The binder covered a surface of the Candidatus Jettenia cyclase/dehydrase where strands, helices and loops met. Aromatic and aliphatic side chains made up much of it, interspersed with polar and charged groups.

Target sequence: MEKIEKSIEVNVPVHLVYSQWTEFEAFPRFMGGVKEVKKLDDNRLRWRAEIRGKEVEWDARITRQTPDEVIAWVSISGIQNCGTVTFKSTDQNKTRITLIMEIESKEISGNTEDFVRVVSGQIEGDMKHFKEFIEERGEIGTETES

Starting design, a 66-residue minibinder: SSESSEELREYFDDVFKEMEDSLSSEEAEELKEMIDEFMENPGGFSFFSIQMLMQIFKILQELAQQ

All structures and changes in binding described here were computed predictions, not experimental observations. Each mutant was built from the best design so far, the incumbent, and compared with it. Edits always refer to the binder.

## Mutant 1: E37L+Q51K

E37L+Q51K ranked lower than the starting design and was set aside. It removed a negative charge from the binder's second helix and added a positive one to the third. Neither design could be placed reliably on the target, so no contacts explained the difference.

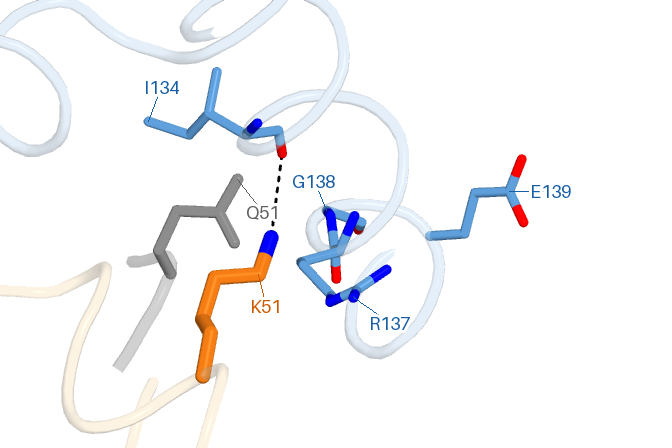
Q51K near target I134, R137, G138 and E139, with the old binder laid onto the new pose; in close-ups the old side chain is gray, the new one orange and the target's residues blue. Here and below, any dashes link polar atoms that lie close in one sampled model; some don't hold up in repeat predictions, and the text doesn't count them.

## Mutant 2: S46D

S46D scored below the starting design, which remained the incumbent. A carboxylate replaced a small hydroxyl side chain at the beginning of the third helix. The binding mode was still uncertain, leaving the cause unknown.

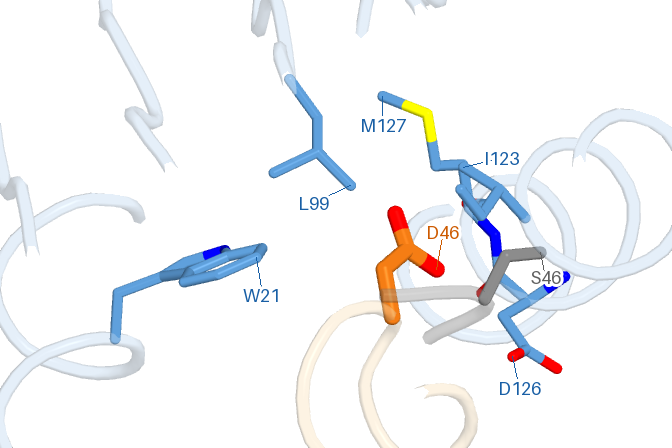
S46D near target W21, I123 and D126, with the old binder laid onto the new pose.

## Mutant 3: M34W+F48V

M34W+F48V ranked about level with the incumbent and was not kept. It did adopt a defined pose: binder W34, in the second helix, lay against target I51 and K54, and binder V48, in the third, against target W47. These contacts brought no net predicted gain.

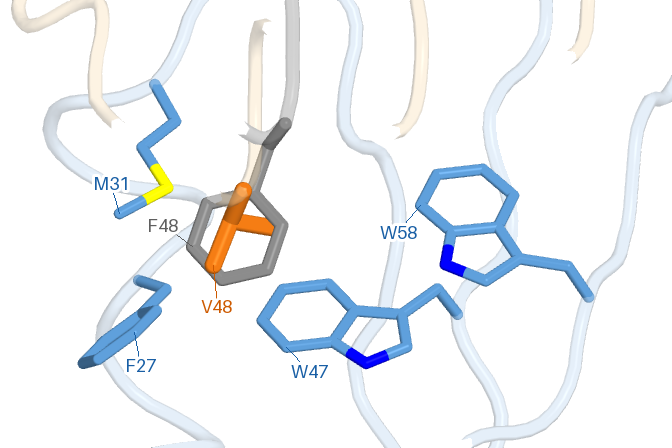
F48V with target F27, M31, W47 and W58.

## Mutant 4: V15P+F45L+F47W

V15P+F45L+F47W ranked lower and was dropped, with no dependable pose before or after. Proline may have disturbed the first helix, but the smaller side chain at loop position 45 and the larger ring at third-helix position 47 were also suspects.

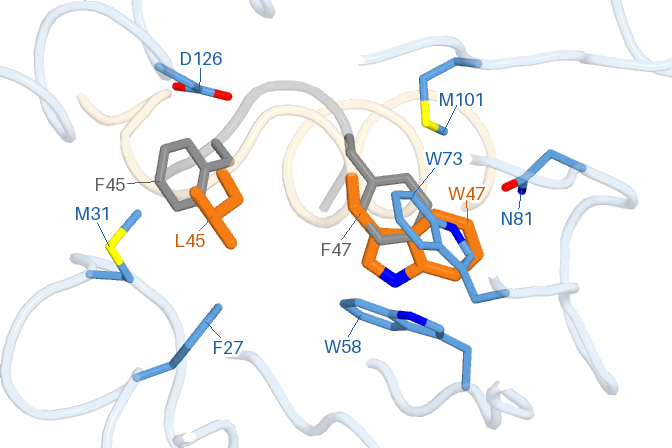
F47W and F45L with target F27, M31, W58 and W73.

## Mutant 5: E18L+E33A

E18L+E33A scored above the starting design and became the incumbent. A credible pose emerged, with binder L18 in the first helix grazing target G110 and binder A33 in the second resting against target R52. Shedding two carboxylates may have eased the burial of these helices, although neither edit was tested alone.

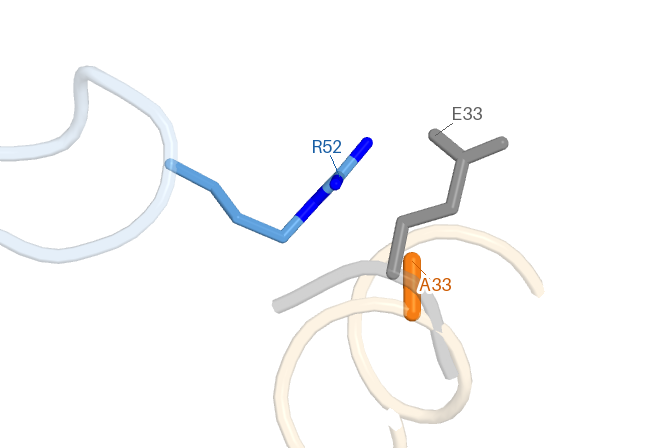
E33A beside target R52.

## Mutant 6: V15L+F48H+Q51L

V15L+F48H+Q51L ranked far lower, and the incumbent stood. Binder V15 had touched target S109, binder F48 had packed against target M31 and W47, and binder Q51 had brushed target W58, I79 and N81. The mutant had no reliable pose. Polar histidine plausibly suited that greasy patch poorly, whereas nonpolar valine had been tolerated earlier, but the other edits could have contributed.

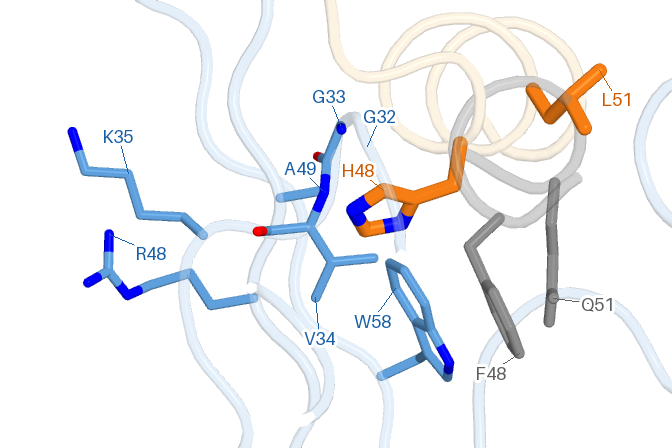
F48H and Q51L near target V34, A49 and W58, with the mutant laid onto the earlier pose.

## Mutant 7: E37D+S49A+I50G

E37D+S49A+I50G scored far below the incumbent and was discarded. Binder E37 had lain along target I51 and R52. In the binder's third helix, S49 had hydrogen-bonded to the backbone of target G32, and I50 had packed against target V119. The edits shortened the first side chain, removed the hydroxyl and stripped away the hydrophobic contact; any of these might explain why the pose became uncertain.

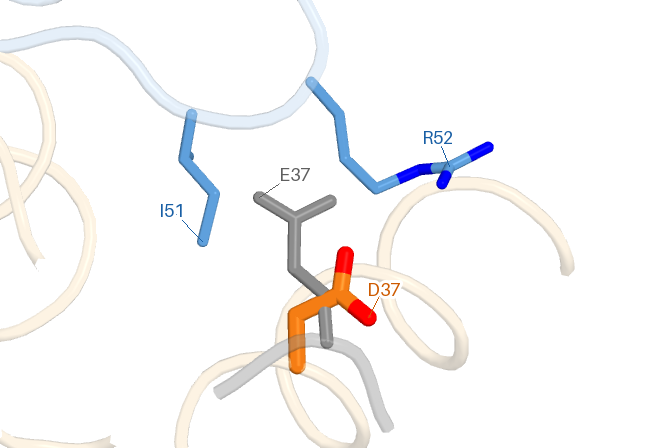
E37D near target I51 and R52, with the mutant laid onto the earlier pose.

## Mutant 8: E7G

E7G ranked lower and was not retained. Binder E7 had only skimmed target R117 and V118, yet without it the placement became doubtful. Glycine's flexibility may have weakened the first helix, or a loose attraction to the arginine may have been lost.

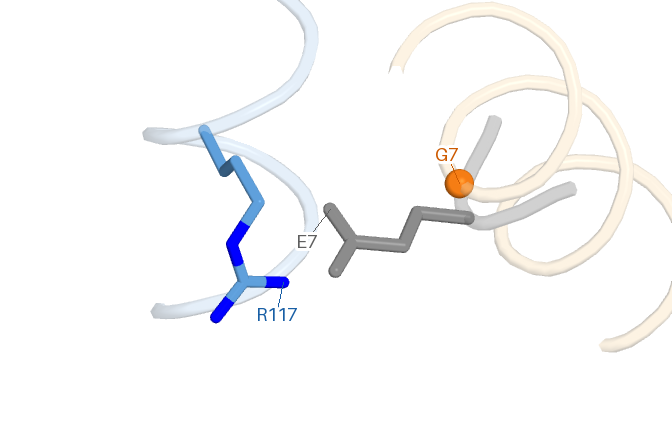
E7G beside target R117.

## Mutant 9: P42Q

P42Q scored far above the incumbent and replaced it. In the loop before the third helix, proline had made only glancing contact with target Q122; glutamine formed a hydrogen bond to it.

The interface also adjusted elsewhere. Binder F38, F45 and F47 gained packing against target Q122, F27 and F24, respectively, while contacts with target M101, G78 and I79 were lost. Releasing proline's backbone constraint may therefore have mattered as much as the new bond.

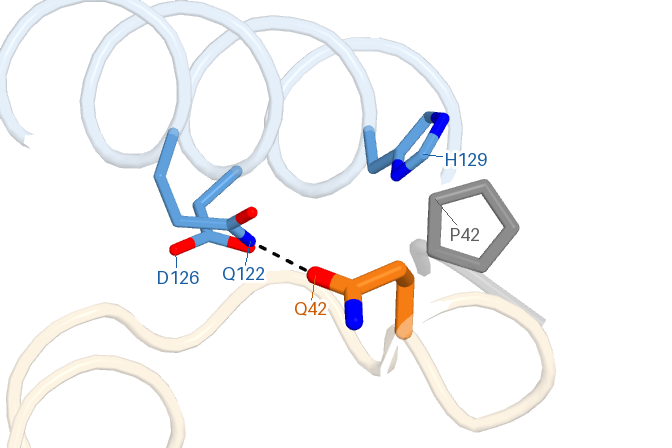
P42Q with target Q122, D126 and H129, the old binder laid onto the new pose.

## Mutant 10: Q51I+M54L

Q51I+M54L ranked far lower and was abandoned. Binder Q51 had packed against target W58 and hydrogen-bonded to target N81, whereas isoleucine touched only target I79. Leucine at binder position 54 kept methionine's partners, target I79 and F115. The pose shifted, undoing the bond from binder Q42 to target Q122. Loss of the amide at position 51 seemed the likelier cause.

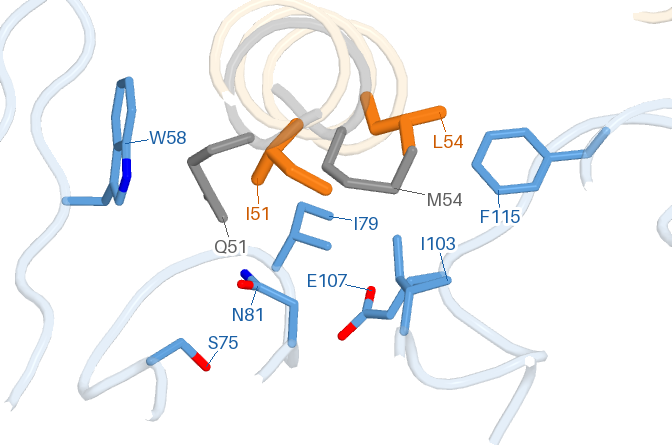
M54L and Q51I with target W58, I79, N81 and F115.

## Mutant 11: G44M+F45M

With G44M+F45M the design scored below the incumbent, which stayed in place. Binder G44 had scarcely met the target; M44 reached target F30, H129 and F133, and both new loop residues made backbone hydrogen bonds with target F30. However, binder M45 lacked the phenylalanine's contacts with target F27 and F130. The additions apparently did not repay the loss of an aromatic ring, a flexible glycine, or both.

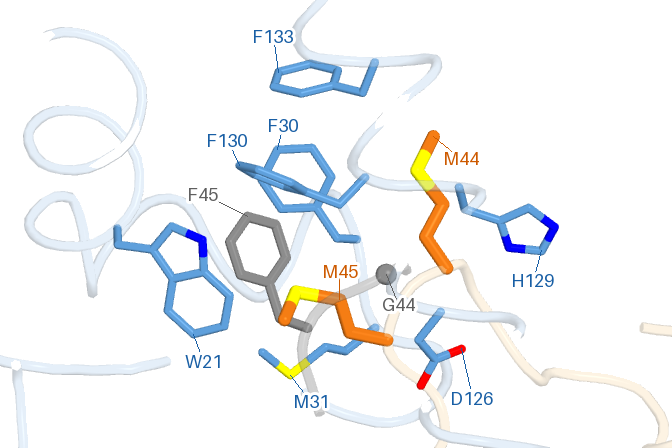
F45M and G44M with target W21, F30, M31, H129 and F130.

## Mutant 12: F47P+S49R+M54L

F47P+S49R+M54L ranked higher, and all three edits were carried forward. Binder F47 had packed against target F24, W47 and W73; proline kept W73 and added target W21 and L99. Proline is often well tolerated in a helix's first turn, where this one sat.

Binder S49 had hydrogen-bonded to target D126, while arginine formed a salt bridge with it and a hydrogen bond to target Q122. Binder L54 traded target I79 and F115 for N81 and I103. Charge pairing was a plausible source of the gain, though no edit was isolated. Binder Q42 lost its bond to target Q122, suggesting that this bond was dispensable.

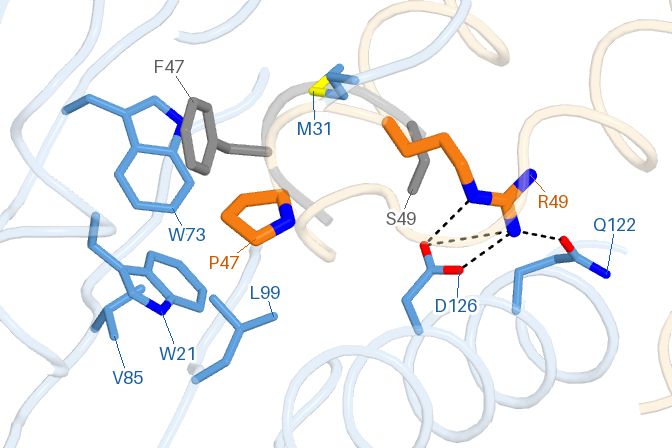
F47P and S49R with target W21, W73, L99, Q122 and D126.

## Mutant 13: Q42L+G44T+L54K

Q42L+G44T+L54K scored far below the new incumbent and was rejected. Binder Q42 and G44 had only lightly touched target H129 and D126, but binder L54 had packed against target N81 and I103. The mutant lacked a trustworthy pose. Burying lysine's charge there was probably costly, and the loop edits may have added strain.

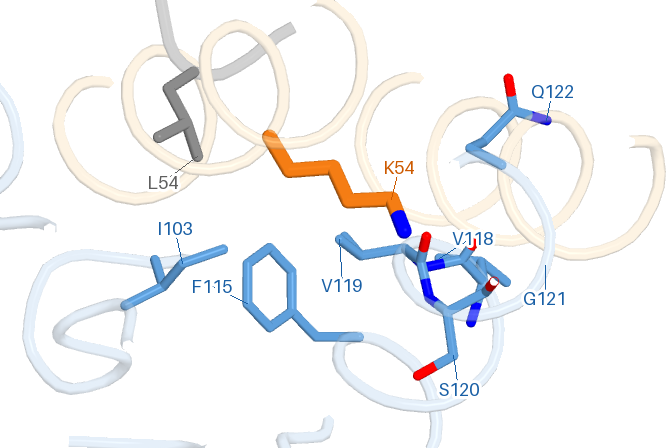
L54K near target I103, F115 and V119, with the mutant laid onto the earlier pose.

## Mutant 14: A33S+R49Y+L54A

The incumbent survived A33S+R49Y+L54A, which ranked far lower and lost its defined pose. Tyrosine could not reproduce the salt bridge from binder R49 to target D126, and alanine offered little of leucine's bulk toward target I103. Serine also added polarity where binder A33 had met target R52. Their separate costs were unresolved.

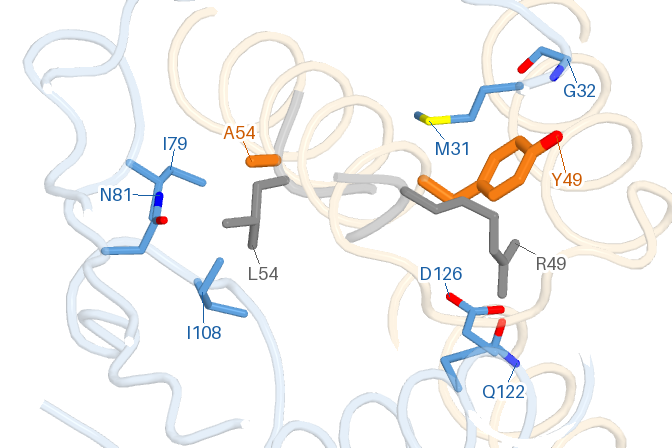
R49Y and L54A near target I79, N81, Q122 and D126, with the mutant laid onto the earlier pose.

## Mutant 15: S5N+Q42N+F48L

S5N+Q42N+F48L scored about the same as the incumbent and was not adopted. In the first helix, binder N5 turned serine's faint contact with target Q122 into a hydrogen bond, while binder N42 had no lasting partner. Binder L48 kept target F27, M31 and W47 but exchanged W21 and F24 for V34 and W58. Position 48 appeared to need hydrophobic character more than an aromatic ring.

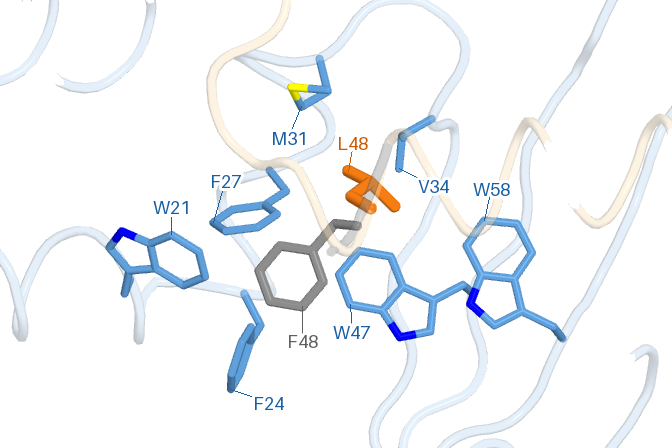
F48L with target F27, M31, V34, W47 and W58.

## Mutant 16: Y11H+L54V

Y11H+L54V ranked far lower and went no further. Binder Y11, in the first helix, had hydrogen-bonded to the backbone of target S109 and packed against target D114, F115 and V118. Histidine offered less reach, as did valine in place of binder L54 beside target I103. Either shortfall could have left the pose unsettled.

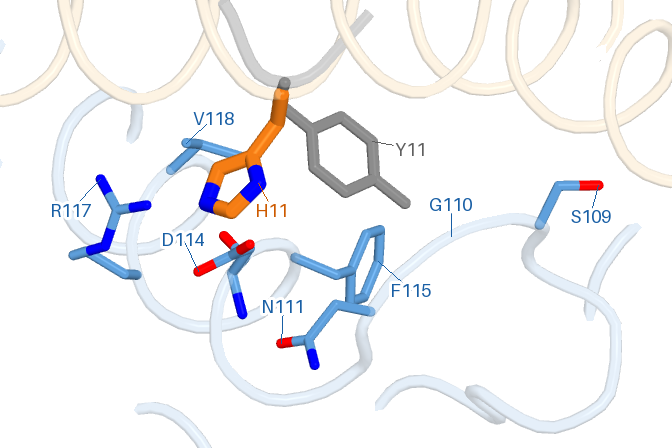
Y11H near target S109, D114, F115 and V118, with the mutant laid onto the earlier pose.

## Mutant 17: N41H+R49E

N41H+R49E scored far below the incumbent and was set aside, its binding mode unclear. Glutamate put a negative charge where binder R49 had paired with target D126, probably turning attraction into repulsion. Histidine was also bulkier than binder N41, which had rested on target G32 at the end of the second helix.

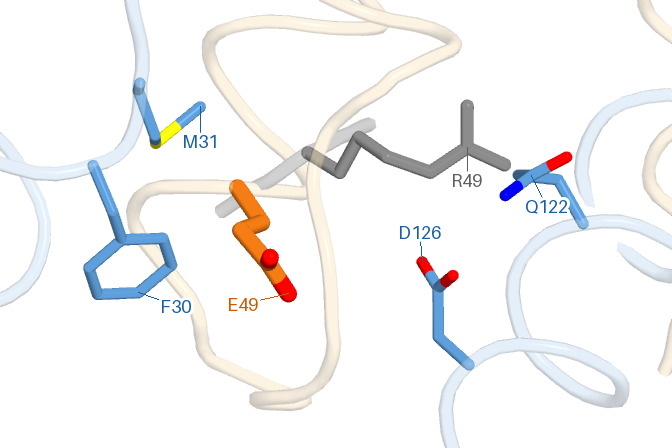
R49E with target F30, M31, Q122 and D126.

## Mutant 18: R49Q+I56Y

R49Q+I56Y ranked far lower, yielded no convincing pose and left the incumbent unchanged. Glutamine could hydrogen-bond but lacked the charge to pair with target D126. Tyrosine may also have crowded the spot where binder I56, in the third helix, had met target I51. Every replacement of R49 had fared badly, though always alongside other edits.

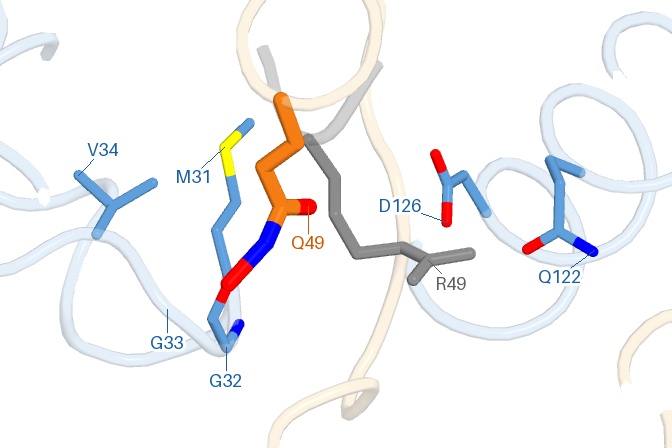
R49Q with target M31, G32, Q122 and D126.

## Mutant 19: F57L+Q61R

F57L+Q61R ranked higher and took over as the incumbent. Late in the third helix, binder L57 kept phenylalanine's contact with target F115 but gave up target I108. Binder R61 preserved glutamine's packing and backbone hydrogen bond with target E107, adding a salt bridge to that residue and a hydrogen bond to target S109. The new charge pair offered a likely explanation, although the edits were not separated.

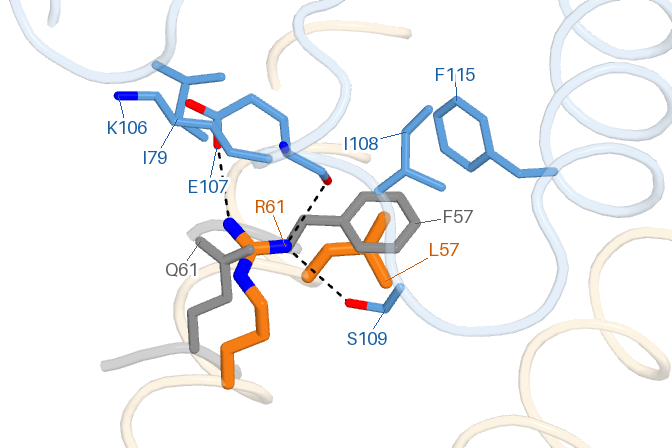
Q61R and F57L with target E107, I108, S109 and F115.

## The resulting interface

The best design carried E18L+E33A+P42Q+F47P+S49R+M54L+F57L+Q61R. It ranked far higher than the start and had a confidently predicted interface.

Final sequence: SSESSEELREYFDDVFKLMEDSLSSEEAEELKAMIDEFMENQGGFSPFRIQMLLQILKILRELAQQ

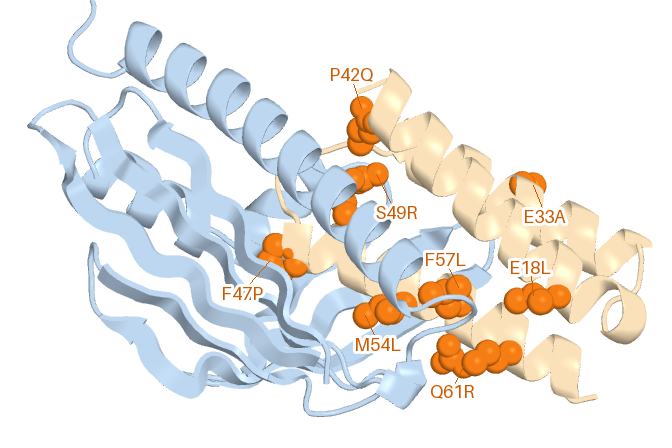
The final complex, with the target pale blue, the binder pale orange and side chains that differ from the start as orange spheres.

The predictions favored a hydrophobic core built around the binder's third helix and preceding loop. Binder F45 and P47 met target W21, a nonpolar residue at binder position 48 covered target M31 and W47, and binder I50 lay against target V119 and I123. Binder L54 supplied medium-sized hydrophobic bulk toward target I103 and F115.

Around this core, the favored polar groups had matching partners: binder R49 with target D126, binder R61 with target E107, and binder Q51 with target N81. Binder Y11 anchored the first helix near target S109 and F115, while binder E30, A33 and E37 gathered around target R52. At loop position 42, glutamine was much preferred to proline, the clearest gain from a single edit.

The predictions disfavored glycine at binder position 7 and aspartate at 46. With less certainty, because the edits came in groups, they also argued against histidine at 11 or 48, larger residues at 44, removing the ring at 45, replacing R49 or Q51, and putting a charged or smaller side chain than leucine at 54.